User: The target is a hydrolase.

Target sequence: MNRKLLAICFDFGDTLVDEGSEVKDETATTLHAELIPGAAELIRELKRRSYRLALVADGRPGTYFNVLTHFDLYRLFDAIAISELIGVEKPDPRLFIAALDQLGIDRKDYARTVMVGNHLARDVKGANKLGMISVWIDWAARRPKVPADPSEIPQYTIKEPLDLLDLLQVLETPQGG

Starting binder: MVYLLMDDFFEAVKDYQFSGKVSLEEVKKKAEKTKEKVRKKYSDEKYEEVSDFIDFVLEKISR

This is the structural model for those sequences.
């Protein structure tokens, strides 16, 4: 099966996890949280479809241990780039590049990778600067919804996790020929 | 709670990836020390969970 897309990269908070449900310790490490409706189904379905998956997230690594092990999801990711394990935060390209390097994806193929995230100034901007396909997920009401400049304009917008499946099908469809 | 025992490992990973002042071998030593601490204080099941996660991280940063 030939695919146009090489990898799907995900932000974590308010993209897969409901940040409003988080319970944190005094170091801002999340002890537990709820997933956004459809998030677990999405990740498992993408893995069943043999997509390569990456996490590109700002935060404390204990959060990812606590939440991803609870939901039995961390093994489904082929790459992880967590800012406190790398030393930089989004939109710094080095965080995205760390994930793409773990996947073995060369710069010439970045346009065949997808970044899904809820933050225009971090997720969308970082993806746009690298030539990745930017998908903004407009699920959380509290986030800014207006791009501050062209670098923050997403190529695509979805409302909830499972909407991504239809978008990926469109993106994988041949343009004609 | 168990994640608190992982702080030294996580810091070593960051020092390896960000500054380059810690070698991958030093990160692996911290990993083994962390696994041993967990084995002494937690169930076999929790030990396996932490060990699997640490090994997952090591695999991804080692490429």
């Amino acid at each position: 099966m030939n695919r146009k897309l090489l990898a799907i990269c995900f932000d974590f908070g308010d993209t897969l996890v409901d940040e409003g449900s988080e319970v944190k310790d005094e170091t801002a490490t999340t002890l537990h949280a709820e997933l956004i409706p459809g998030a677990a189904e999405l990740i498992r379905e993408l893995k069943r479809r043999s997509y390569r998956l990456a996490l590109v997230a700002d935060g404390r690594p204990g959060t990812y241990f606590n939440v991803l092990t609870h939901f039995d999801l961390y093994r489904l990711f082929d790459a992880i780039a967590i800012s406190e394990l790398i030393g930089v935060e989004k939109p710094d390209p080095r965080l995205f590049i760390a994930a793409l390097d773990q996947l073995g994806i060369d710069r010439k193929d970045y346009a065949r990778t997808v970044m899904v995230g809820n933050h225009l100034a971090r997720d969308v901007k970082g993806a746009n600067k690298l030539g990745m396909i930017s998908v903004w997920i407009d699920w959380a009401a509290r986030r800014p919804k207006v791009p501050a400049d062209p670098s923050e304009i997403p190529q695509y917008t979805i409302k909830e996790p499972l909407d991504l499946l239809d978008l990926l099908q469109v993106l994988e469809t041949p343009q004609g020929g | 709670m168990v994640y608190l025992l992982m702080d030294d490992f996580f810091e070593a990973v960051k020092d390896y990836q960000f500054s380059g002042k810690v070698s991958l071998e030093e990160v692996k030593k911290k990993a083994e020390k962390t696994k041993e601490k967990v084995r002494k204080k937690y169930s076999d099941e929790k030990y396996e969970e932490v060990s699997d996660f640490i090994d997952f991280v090591l695999e991804k940063i080692s490429r």

All structures and outcomes here are computed predictions, not measurements.

Binder K14, in helix 1, rests against target L85. What is the predicted net effect of K14I on binding?

Expert: A net loss. The mutant has no reliable pose, so contacts cannot explain it, though a short, branched side chain may suit this spot less than flexible lysine.

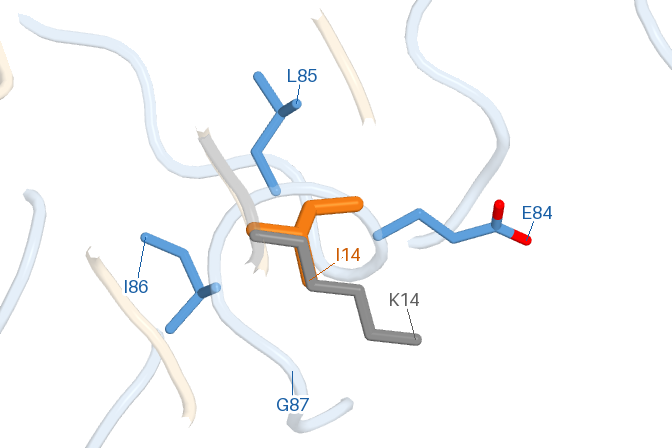
K14I laid onto the parent's pose near target E84–G87, with the old side chain gray, the new orange and target residues blue. Throughout, dashed lines are the polar contacts of just the one model drawn; a bond that most other predictions lack is treated as absent in the text.

User: Binder M6 touches target F65, and D52, in helix 3, forms a salt bridge with target R75. Does M6F with D52E improve predicted affinity?

Expert: No, it is far poorer, and the model cannot place the binder confidently. Both side chains grow, so either might crowd the interface.

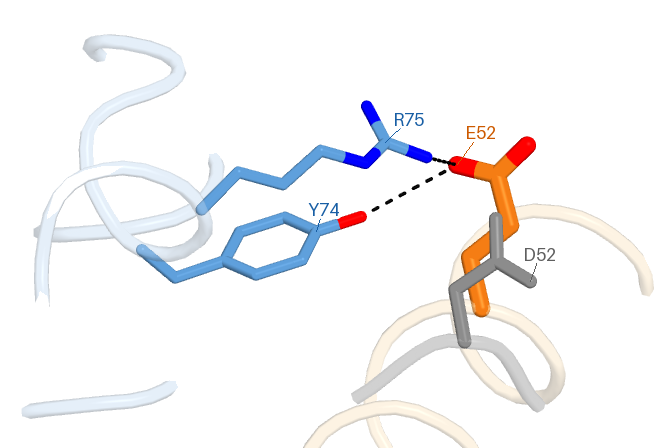
D52E beside target Y74 and R75.

User: Binder F10 contacts target P61 and L85, while K60 hydrogen-bonds to the target's D78 backbone and touches Q102. Say whether F10S with K60L raises predicted binding.

Expert: It doesn't; it lowers it sharply, leaving no dependable pose. Serine gives up hydrophobic surface and leucine cannot donate a side-chain hydrogen bond, so either could be responsible.

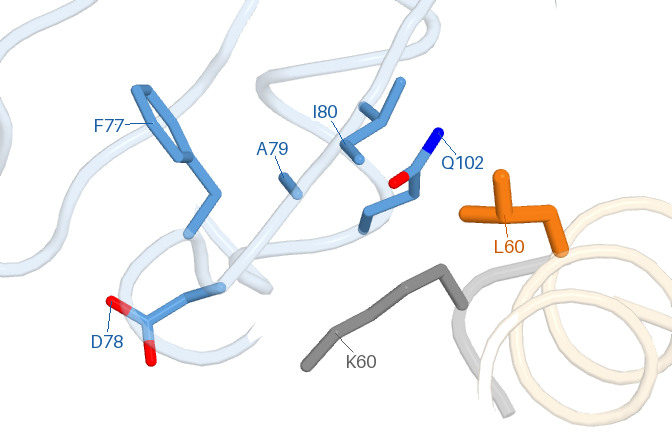
K60L near target F77–I80 and Q102.

User: In binder helix 3, E45 has no steady target contact and E49 lies against target F65 and T69. What net effect is predicted for E45D with E49Q?

Expert: A net gain, and this mutant becomes the parent. D45 still has no steady partner, and Q49 keeps the same neighbors. A neutral amide may be easier to bury beside F65 than a carboxylate, but neither substitution is tested alone.

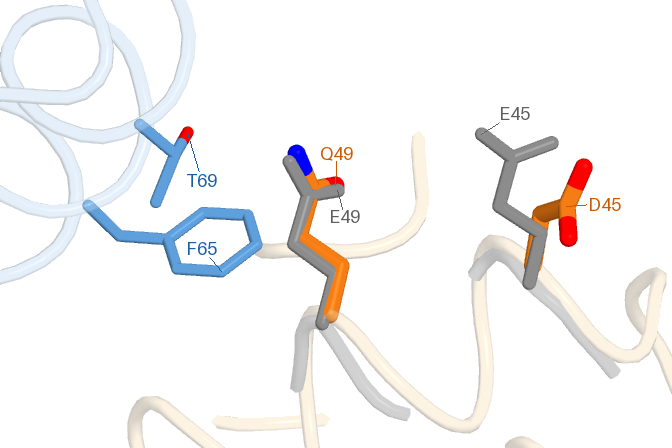
E49Q and E45D, with target F65 and T69.

User: Binder F18, in helix 1, covers target I86, G87 and V88. Does F18Q give better predicted affinity than the parent?

Expert: Yes, and it is carried forward. Q18 still touches I86 and G87 and adds hydrogen bonds to the backbone of target E84 and L85. Satisfying backbone groups that a phenyl ring cannot probably outweighs the loss of binder Q17's hydrogen bond to L85.

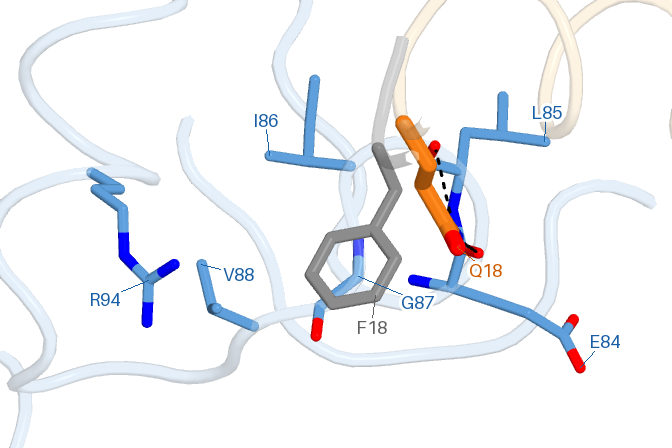
F18Q beside target E84–V88 and R94.

User: Binder K14 still leans on target L85. Say whether K14Y raises predicted binding.

Expert: It doesn't; it lowers it greatly. Y14 touches target R60 instead, and binder Q18 loses its backbone hydrogen bonds and its contact with I86. The bulky ring seems to unsettle its neighbor.

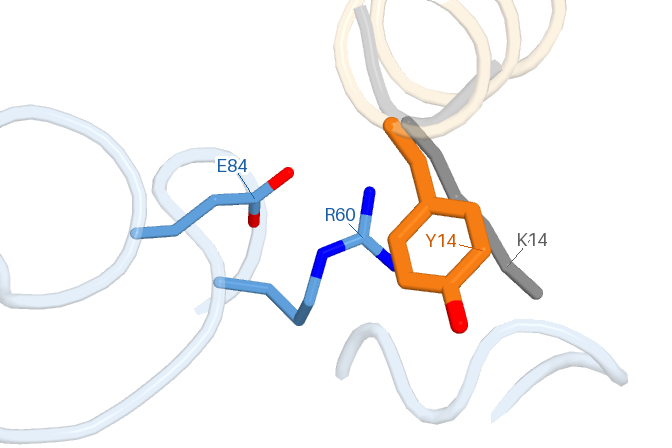
K14Y near target R60 and E84, with the old binder laid onto the new pose.

User: Binder Y3 hydrogen-bonds to target D25 and nestles against T29, L31, F65 and N66. What is the predicted net effect of Y3R?

Expert: A net loss. R3 forms a salt bridge with D25 and keeps T29, but leaves L31, F65 and N66. The charge pair apparently cannot replace the ring's packing.

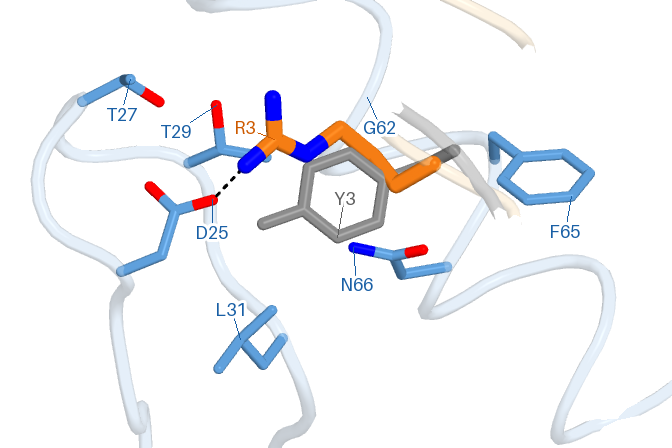
Y3R among target D25, T29, L31, F65 and N66.

User: Binder K46, in helix 3, makes no lasting target contact. Does K46M improve predicted affinity?

Expert: No, it is poorer. M46 makes none either, yet binder E59 loses its salt bridge to target R75, and F53 leaves target T69. The effect looks indirect, and its cause is unclear.

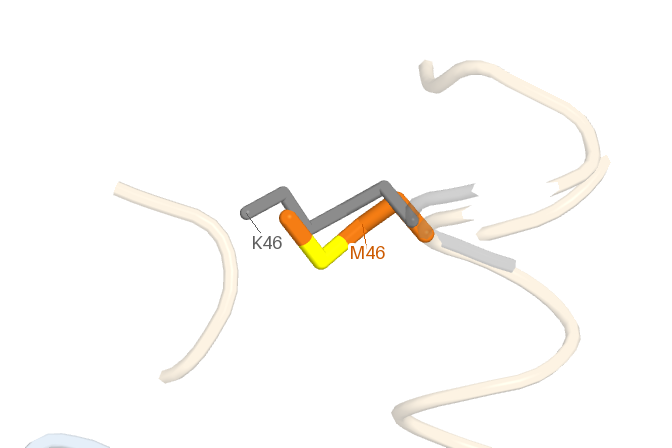
K46M, with no target residue close enough to draw.

User: Binder Q49 touches target T69, and F56 sits against target Y74, R75 and I80. Say whether Q49E with F56Y raises predicted binding.

Expert: It doesn't; it lowers it. Both keep those neighbors, and Y56 adds hydrogen bonds to the Y74 and F77 backbone, but binder E59's salt bridge to R75 disappears. The restored charge or the cost of burying a hydroxyl could be to blame.

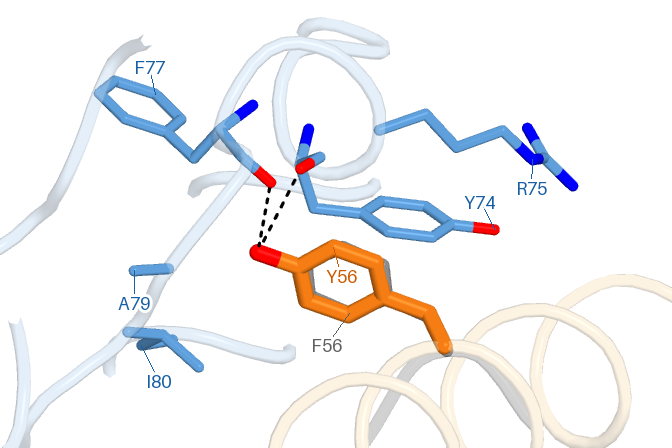
F56Y beside target Y74, R75, F77 and I80.

User: Binder V50, in helix 3, contacts target F65. What does V50A do to predicted binding overall?

Expert: It brings a net gain and becomes the parent. A50 still touches F65, and binder Q49 gains a hydrogen bond to the target's T69 backbone. Alanine is smaller and favors helices, which may let helix 3 settle more snugly.

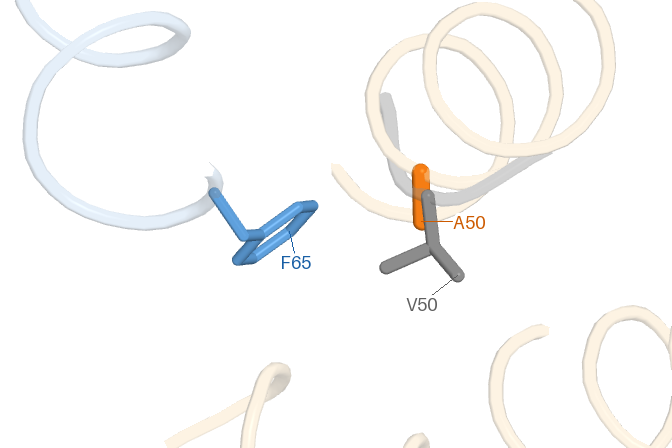
V50A beside target F65.

User: Binder Y47 has no steady target partner, while K60 hydrogen-bonds to the target's D78 backbone and touches I80. Does Y47A with K60A improve predicted affinity?

Expert: No, it is poorer. The binder shifts, A60 ends up against target L85, and binder Y3 loses target D25 and F65. Removing lysine may release an anchor, though Y47 could also support the binder's fold.

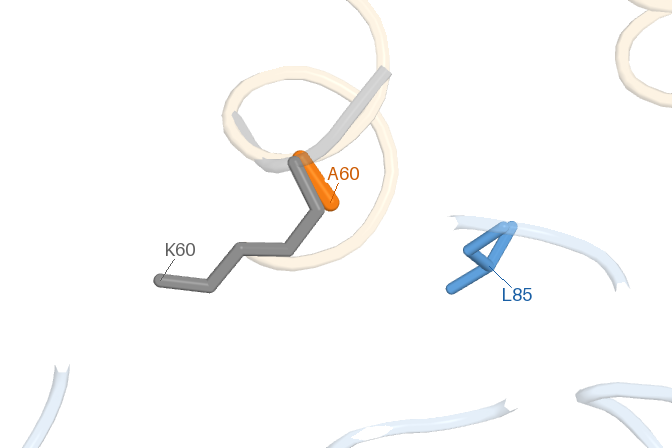
K60A near target L85, with the old binder laid onto the new pose.

User: In the parent carrying A50, binder K14 touches target L85. Say whether K14Y raises predicted binding here.

Expert: It doesn't; binding falls steeply. Y14 now reaches target L85, I86 and G87, but binder Q18 loses its hydrogen bond to the E84 backbone. The ring probably intrudes where the glutamine works.

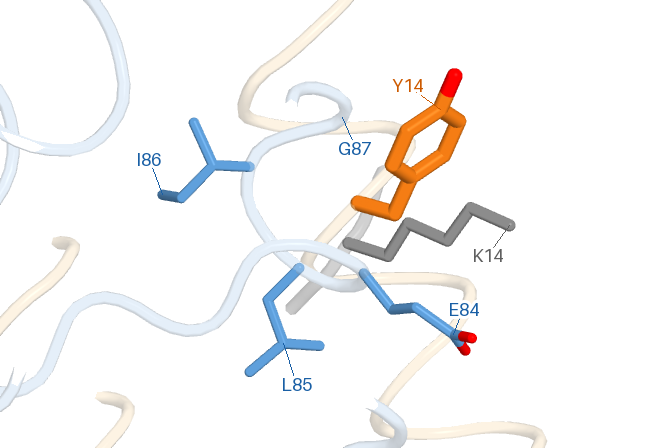
K14Y beside target E84–G87.

User: Binder Y3 sits between target D25 and F65, and K14 against target L85. What net effect is predicted for Y3R with K14Y?

Expert: A large net loss, with no trustworthy pose. Each is unfavorable alone, and together they plausibly loosen both ends of helix 1.

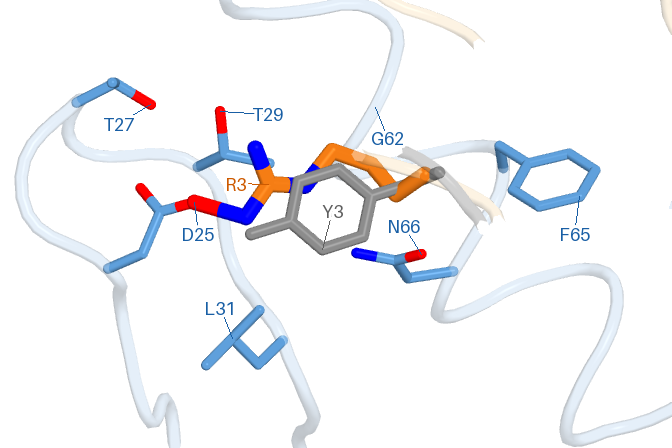
Y3R near target D25, T29, L31, F65 and N66.

User: Binder K14 contacts target L85, and E59 forms a salt bridge with target R75. Does K14E with E59R give better predicted affinity?

Expert: No, far poorer. In a shifted pose, E14 pairs with target R60, R59 has no steady partner, and binder D7 comes near the like-charged target D25. Either charge reversal could drive the shift.

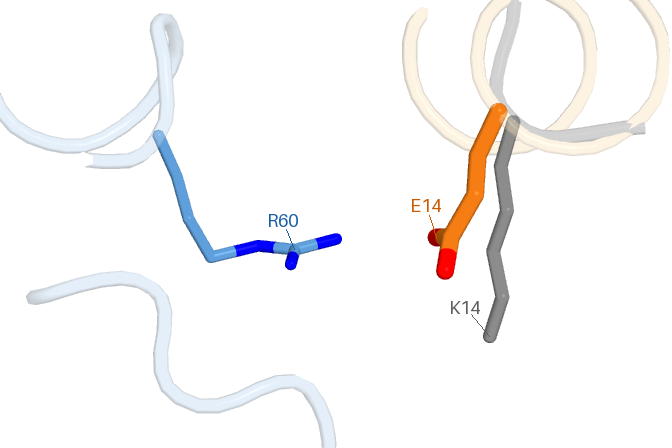
K14E near target R60, with the old binder laid onto the new pose.

User: Binder E25, in helix 2, has no steady target contact, while K14 touches target L85. Say whether K14Y with E25D raises predicted binding.

Expert: It doesn't; it drops markedly. Binder D25 stays out of contact, Y14 lies on target L85 and I86, and binder Q18 again loses its bond to target E84. This resembles K14Y alone, so tyrosine is the likely cause.

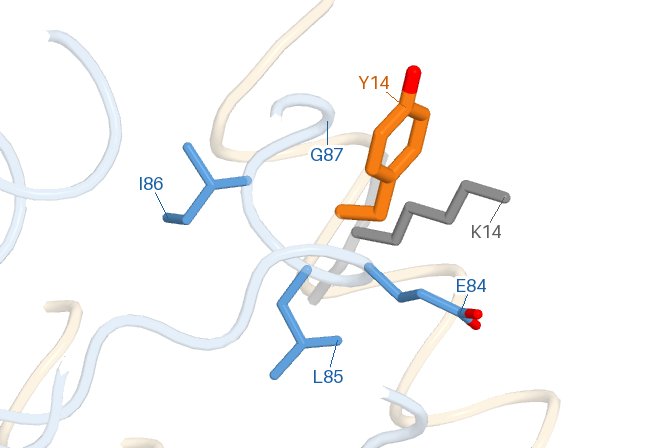
K14Y next to target E84–G87.

User: Binder K14 and Q17 rest on target L85 and I86, respectively. What is the predicted net effect of K14Y with Q17K?

Expert: A large net loss. Y14 only grazes target E84, L85 and G87, K17 only brushes L85, and binder Q18 loses its backbone hydrogen bonds. A lysine nearby does not appear to compensate for replacing K14.

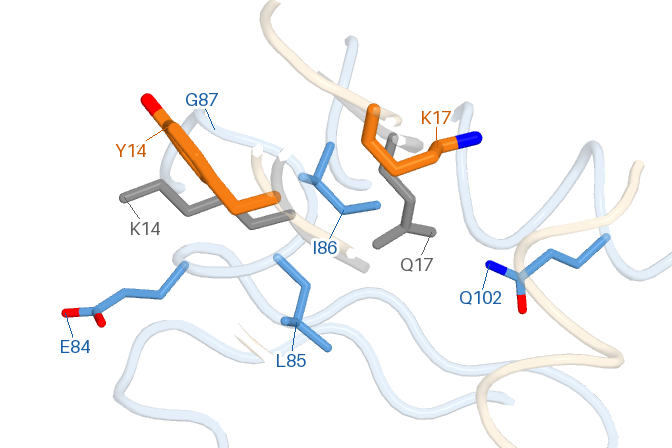
K14Y and Q17K near target E84–G87 and Q102.

User: Binder V2, at the start of helix 1, touches target F65. Does V2M improve predicted affinity?

Expert: No, it is about equal, so the parent stays. M2 also touches F65, suggesting that either hydrophobic side chain serves.

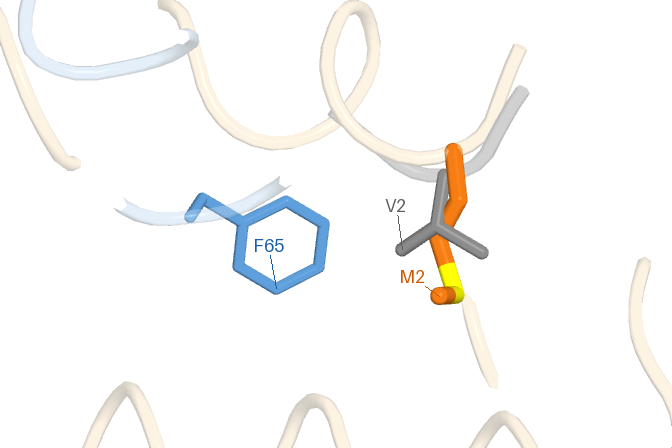
V2M beside target F65.

User: Which design is best overall, and what does this target want from a binder?

Expert: The best carries F18Q, E45D, E49Q and V50A. It is predicted to bind far better than the start, with a confidently modelled interface.

Final binder: MVYLLMDDFFEAVKDYQQSGKVSLEEVKKKAEKTKEKVRKKYSDDKYEQASDFIDFVLEKISR

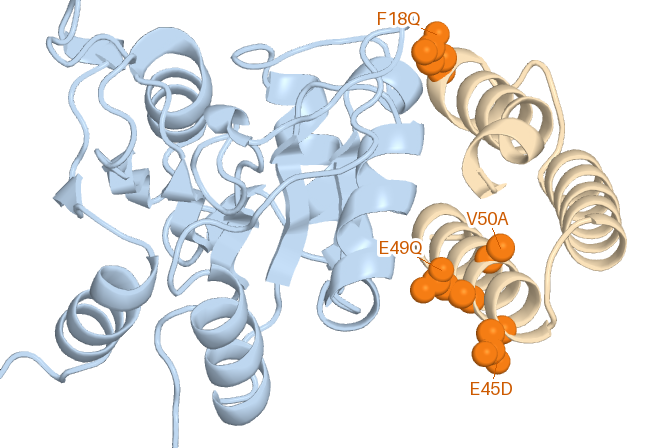
The final complex, with the target pale blue, the binder pale orange and side chains that differ from the start as orange spheres.

The predictions favor hydrophobic cover around target F65, supplied by binder V2, Y3, M6, A50 and F53. Position 2 tolerates methionine, position 50 prefers alanine to valine, and tyrosine at 3 combines packing with a hydrogen bond to target D25. Binder F10 and F56 extend the cover to target P61 and to Y74, F77 and I80.

Around target E84–G87, they favor lysine at binder position 14 and a glutamine at 18 that bonds to the backbone. Along helix 3, the best design pairs Q49 with the target's T69 backbone, acidic D52 and E59 with target R75, and K60 with the target's D78 backbone. Those positions, like 6, 10 and 56, change only in paired substitutions, so their individual preferences are less certain.

The predictions argue against isoleucine and especially tyrosine at 14, and against trading Y3's ring for arginine. A new salt bridge or hydrogen bond can accompany weaker predicted binding when existing contacts are lost, and even a position without steady contacts, such as K46, is not necessarily free to change.